Q: The target is an anti-sigma factor antagonist from Actinomycetes: MLGFIVESNPQDHELHWTAHPTSEGLIVQVFGQVDAHNEADWQRMLDESAVAVPEGSLLIVDCGSLDFMSCGALMALAKQAVDSRQRGVTVRLVITQPSICRVITECGMDDAVSAHPDLDSALNGGDPP

The starting minibinder is: SLMKKLLFRIRKTVKKLYEYLSKYGDDPEIKEVIYELQKIFDDLFQMVADAESIEELKKLEKLLEEGEKDVKELEKLIKRKVN

Predicted starting complex, target first:
């Protein structure tokens, strides 16, 4: 249950993102919520971000300001990470919700995407050997 | 683990609901039912991910079974409208 989130008009929680080029690739910071109604926008963000990152580069998806991430959104992120690895792009996730971290571990997604508690960790972290 | 099993079942159903939305979402009655089910399964996903005990997971398994029955009813609705 969403529980204690005070919701106003649904459009006030609209999914949006900013992209920040870096010397190692791209940081995409996401805000709002991802649910069934905007999954297409989430997928478009992922596709555009992956295309913007050169082969051999780092894509960081910073979800630290995201209020909610649906099951479908997480699945799309994991798939993008797998697809990007095939062209040498490393995808790292900033996520602070312990529940999502558990899902990544329990479902074996950590082979494709590494979860980090903050941006500094994601920038400095290593991938699995 | 029971958590992994439940998360996998939820993922499978959520994938199915997106496929149905893509194929049948032009029908407003079907679209509305799919959106309602997607919300139910997104809530279940979060509750399973947050569960801290086997007893909690067992309760959530029963809720998941009810949700899966609701998806079966959606499939019957689709079949009646398509056929």
């Amino acid at each position: 249950m969403l529980g204690f989130i005070v919701e106003s008009n649904p459009q006030d929680h609209e999914l949006h993102w900013t992209a920040h080029p870096t010397s190692e690739g791209l940081i995409v910071q996401v805000f709002g919520q991802v649910d069934a109604h905007n999954e297409a926008d989430w997928q478009r963000m992922l596709d555009e971000s992956a295309v913007a990152v050169p082969e051999g580069s780092l894509l960081i998806v910073d979800c630290g300001s995201l209020d909610f991430m649906s099951c479908g959104a997480l699945m799309a992120l994991a798939k993008q990470a797998v697809d990007s690895r095939q062209r040498g792009v490393t995808v790292r996730l900033v996520i602070t919700q312990p529940s999502i971290c558990r899902v990544i571990t329990e479902c074996g997604m950590d082979d494709a995407v590494s979860a980090h508690p903050d941006l500094d960790s994601a920038l400095n972290g290593g991938d699995p050997p | 683990s029971l958590m992994k099993k439940l998360l996998f079942r939820i993922r499978k159903t959520v994938k199915k609901l997106y496929e149905y939305l893509s194929k049948y979402g032009d029908d407003p009655e079907i679209k509305e039912v799919i959106y309602e089910l997607q919300k139910i399964f997104d809530d279940l996903f979060q509750m399973v991910a947050d569960a801290e005990s086997i007893e909690e997971l067992k309760k959530l398994e029963k809720l998941l079974e009810e949700g899966e029955k609701d998806v079966k009813e959606l499939e019957k609705l689709i079949k009646r409208k398509v056929n």

Where do they meet?

A: The binder lays two helices across a mostly helical site. Its first helix faces target residues including Glu39, Cys71, Met75 and Cys107. Its second runs past the target's Ala36, Phe68 and Ser70 loop residues toward Ser99, Arg102 and Val103. Every structure and binding effect described here is computed, not measured.

Q: True or false: the binder's D42F variant would outperform the starting design in binding.

A: False, it is predicted to underperform badly. The binder's Asp42, on the second helix, rests against the target's Phe68 and Ser70. With phenylalanine there, no reliable binding arrangement emerges, perhaps because a bulky ring cannot fit where a short polar group sits.

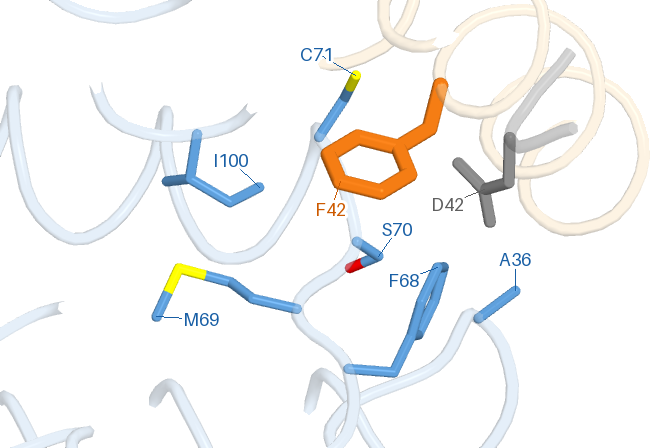
D42F near target Phe68, Ser70 and Cys71, with the old side chain gray, the new one orange and target residues blue. Dashes in these pictures mark polar contacts in a single prediction; the discussion ignores those that don't recur across predictions.

Q: True or false: compared with the start, F45L changes binding very little.

A: True, as predicted. On the second helix, Phe45 touches the target's Ser70, Cys71 and Val103, and leucine keeps the latter two. Other contacts shift, and binder Asp50 loses its hydrogen bond to target Ser99, but a smaller hydrophobic side chain seems sufficient.

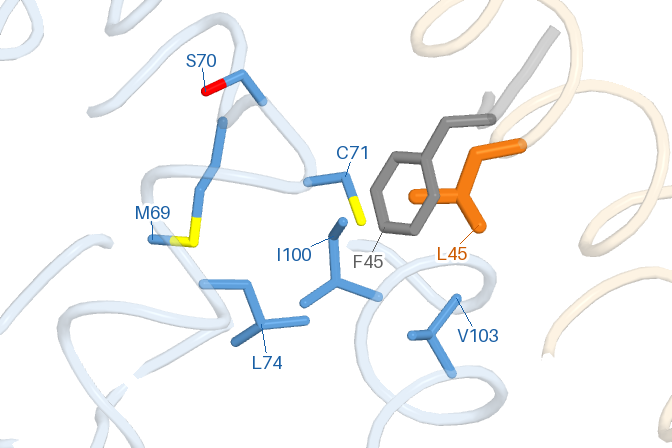
F45L beside target Ser70, Cys71 and Val103.

Q: Is Y18F an upgrade for binding?

A: No, it's a predicted sideways move. Tyr18, on the binder's first helix, lies against the target's Glu39, which phenylalanine only grazes. The hydroxyl apparently adds little.

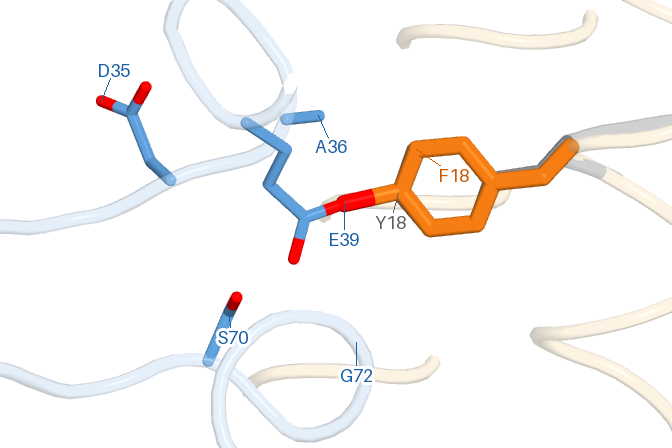
Y18F with target Ala36, Glu39 and Gly72.

Q: Any binding penalty from A49R?

A: Yes, a large predicted penalty. Ala49, on the second helix, nestles against the target's Ser99, and its backbone hydrogen-bonds to target Arg102. The arginine design cannot be placed with confidence. Crowding and repulsion from Arg102 are both plausible causes.

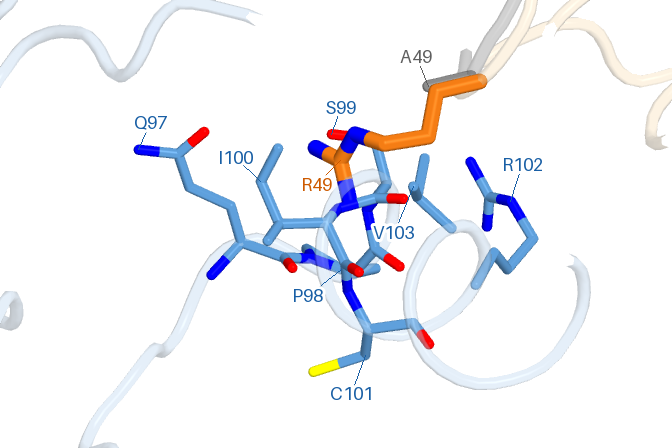
A49R, laid onto the earlier design's pose, near target Ser99, Arg102 and Val103.

Q: What's the binding outcome of S1G?

A: No meaningful shift is predicted. Ser1, at the binder's tip, hydrogen-bonds to the target's Glu106, whereas glycine makes no lasting contact. A bond from a presumably mobile chain end may be worth little.

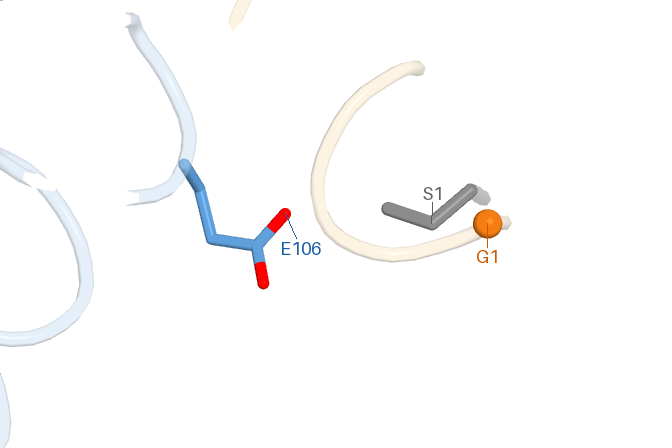
S1G with target Glu106.

Q: Is L7W bad news for binding?

A: No, the prediction is neither good nor bad. On the first helix, tryptophan covers the target's Val103 and Cys107 as leucine does. Binder Phe45 gains target Leu74 and Ile100, while binder Arg11 loses target Cys71. There seems to be room for bulk, but no reward.

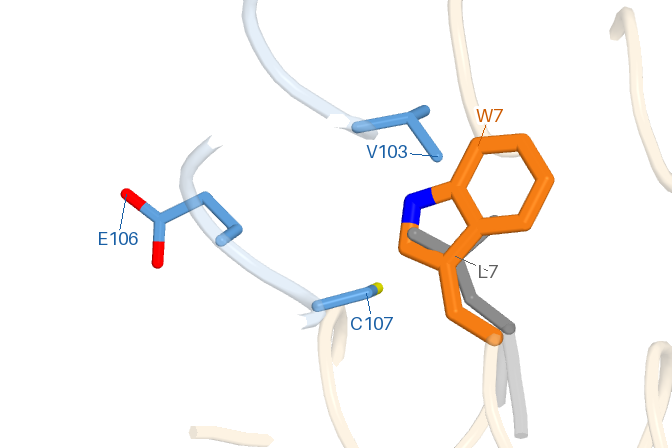
L7W beside target Val103, Glu106 and Cys107.

Q: True or false: R11Y would outperform the current lead, still the starting design.

A: False, the two are expected to tie. Arg11, on the first helix, meets the target's Cys71, Met75 and Met109. Tyrosine loses Met109 but keeps the others, its ring probably standing in for arginine's nonpolar stem.

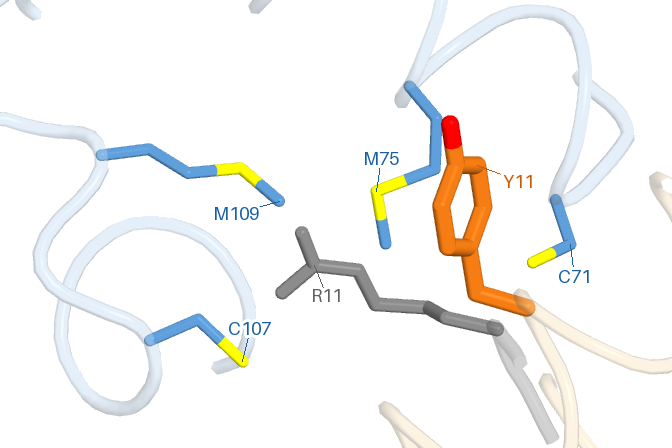
R11Y with target Cys71, Met75 and Met109.

Q: True or false: L7P changes binding very little.

A: False; predicted binding deteriorates. Leucine's fit against target Val103 and Cys107 gives way to an uncertain placement of the binder. Since tryptophan is tolerated, the likely trouble is proline itself, which lacks the backbone hydrogen a helix uses for bonding.

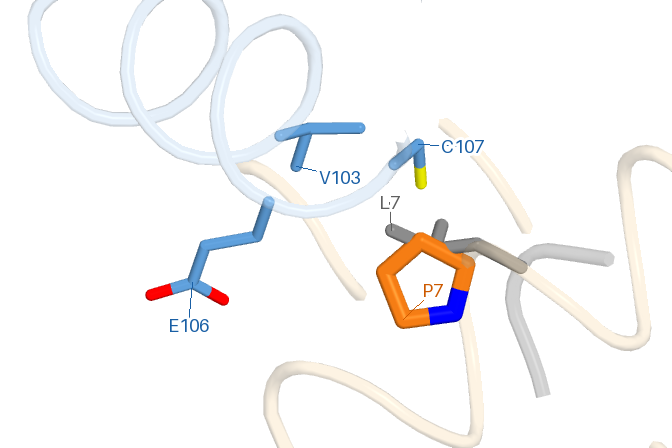
L7P near target Val103 and Cys107.

Q: Is F45P an upgrade over the current lead?

A: No, it's a steep predicted downgrade, with no dependable bound structure. Proline probably distorts the second helix and gives up the packing on target Cys71 and Val103 that phenylalanine and leucine both supply.

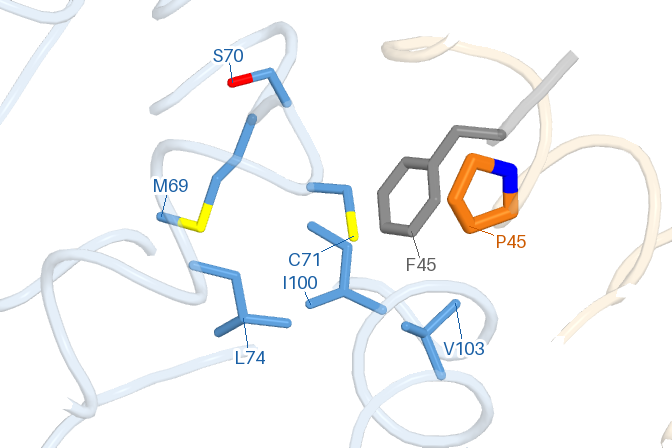
F45P with target Cys71, Leu74 and Val103.

Q: Any binding penalty from Q46Y?

A: None; it's a predicted bonus, and this design becomes the current lead. Gln46, on the second helix, hydrogen-bonds to the target's Ser99. Tyrosine instead lies against target Phe68, Ser99 and Ile100 and hydrogen-bonds to the backbone of Met69. A ring with a polar tip seems well suited to nonpolar surface edged by available backbone. Elsewhere, binder Asp50 gains a salt bridge with target Arg102 and binder Leu7 reaches target Glu106, while the binder's Arg11 and Tyr18 ease away from target Cys71 and Glu39, respectively.

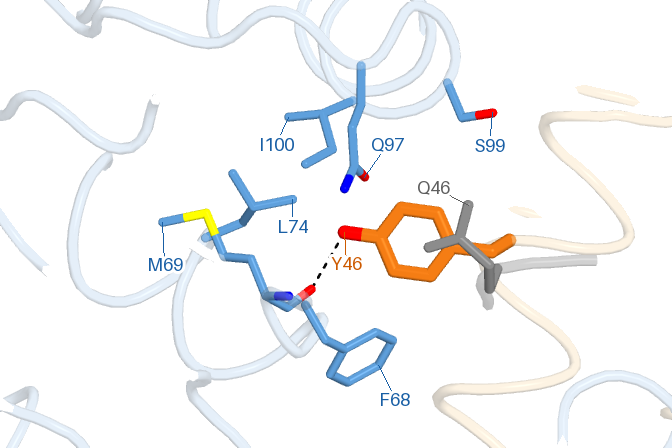
Q46Y among target Phe68, Met69, Ser99 and Ile100.

Q: With Q46Y kept, what's the binding outcome of Y18K?

A: A large predicted improvement, making this the current lead. The binder's Tyr18 now only brushes target Glu39, whereas lysine forms a salt bridge with it. The gain could come from pairing the charges, from removing an awkward ring, or both.

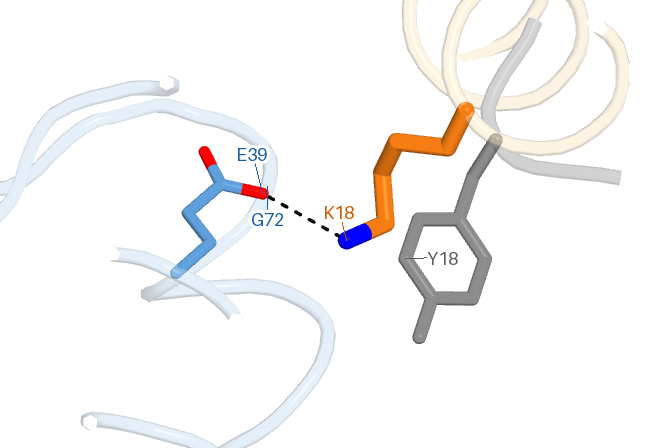
Y18K with target Glu39 and Gly72.

Q: Is R11K bad news for the Y18K/Q46Y design?

A: No, predicted binding is neither better nor worse. Here the binder's Arg11 touches target Met75 and Cys107 and hydrogen-bonds to the latter's backbone. Lysine keeps only Met75, suggesting that arginine's extra contacts bring little net benefit.

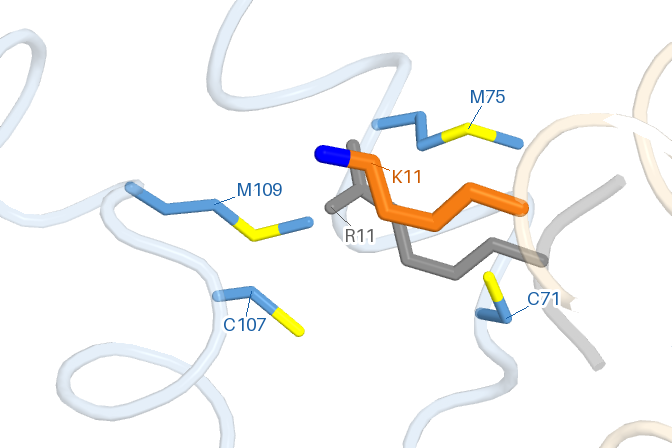
R11K near target Met75 and Cys107.

Q: True or false: V33M would outperform the current lead.

A: False, the prediction is a tie. Val33, on the second helix, scarcely reaches the target's Leu2, and methionine finds no consistent partner. The position appears peripheral.

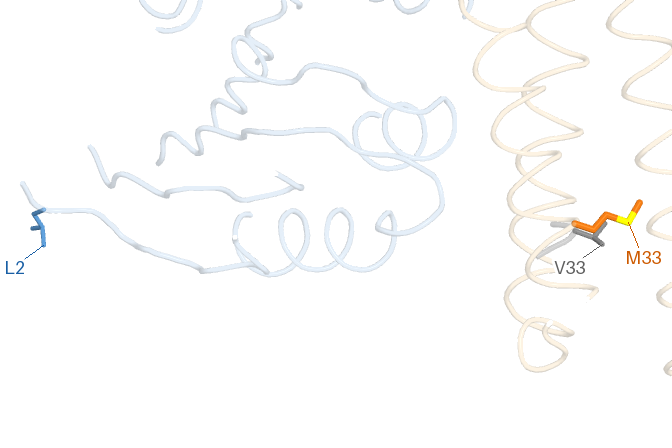
V33M with target Leu2.

Q: True or false: D42K changes binding very little.

A: False; predicted binding deteriorates sharply. In the current lead, Asp42 sits against target Phe68 and Ser70 and hydrogen-bonds to the backbone of Cys71. The like charge of target Glu39 nearby might seem to invite lysine, yet that design yields no trustworthy complex. With phenylalanine also faring poorly, the spot appears to need a short hydrogen-bond acceptor.

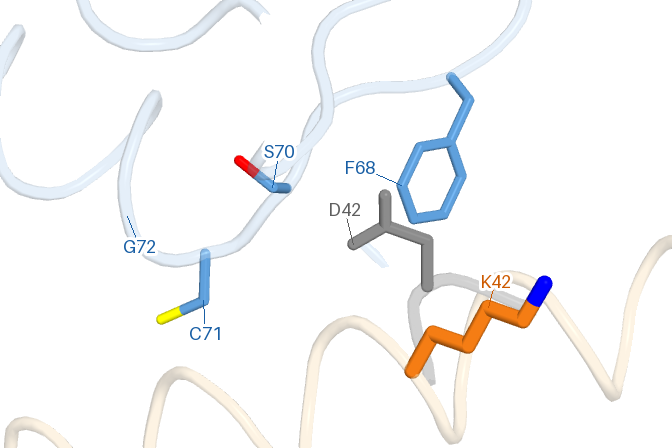
D42K beside target Phe68, Ser70 and Cys71.

Q: Is K18L an upgrade for binding?

A: No, it's modelled as a sideways move, so Lys18 stays. Leucine gives up the salt bridge and only skims the target's Glu39, Gly72 and Met75. Charge pairing alone therefore cannot explain this position. Shedding the aromatic ring may matter more, though the contacts don't show why.

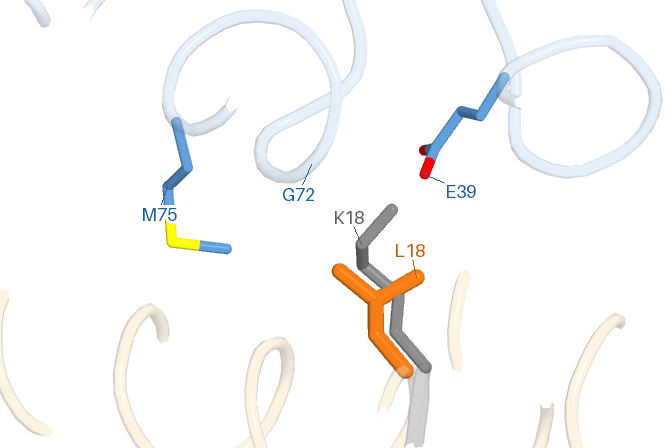
K18L with target Glu39, Gly72 and Met75.

Q: Any binding penalty from R11M?

A: None; a bonus is predicted, and the edit is kept. Methionine loses arginine's hydrogen bond to the backbone of target Cys107, but still touches Met75 and Cys107 and adds Cys71 and Met109. A flexible, uncharged chain plausibly suits this sulfur-rich, nonpolar patch better than charged arginine and lysine or rigid tyrosine. Binder Leu7 also trades target Glu106 for Val103, while the binder's Phe8 and Ala49 pick up target Cys107 and Ser99, respectively.

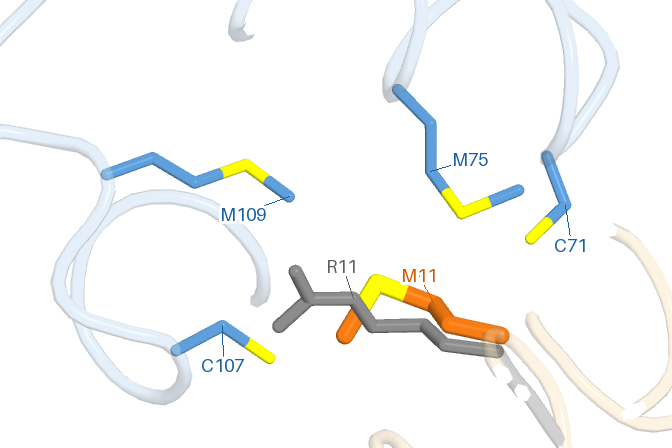
R11M among target Cys71, Met75, Cys107 and Met109.

Q: Which design is best overall?

A: R11M/Y18K/Q46Y, which has a confidently modelled interface and is predicted to bind far better than the start: SLMKKLLFRIMKTVKKLKEYLSKYGDDPEIKEVIYELQKIFDDLFYMVADAESIEELKKLEKLLEEGEKDVKELEKLIKRKVN

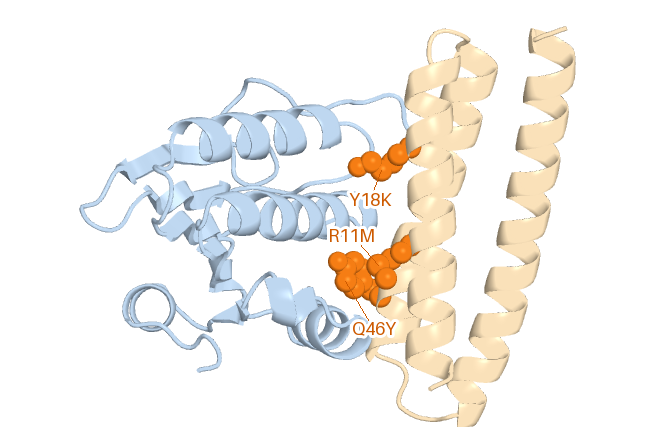
The whole final complex, with the target pale blue, the binder pale orange and the R11M/Y18K/Q46Y side chains as orange spheres.

Q: What does this target want from a binder?

A: On the binder's first helix, the predictions favor methionine at 11 for the target's cysteine and methionine patch, and lysine or leucine over an aromatic ring at 18. Hydrophobic leucine and tryptophan serve equally at 7.

On the second helix, they favor aspartate at 42 by the target's Cys71 backbone, phenylalanine or leucine at 45, tyrosine at 46 against target Phe68 and Ile100, and small alanine at 49. Binder positions 1 and 33 seem to matter little. The predictions argue against phenylalanine or lysine at 42, arginine at 49, and proline at the helical positions 7 and 45.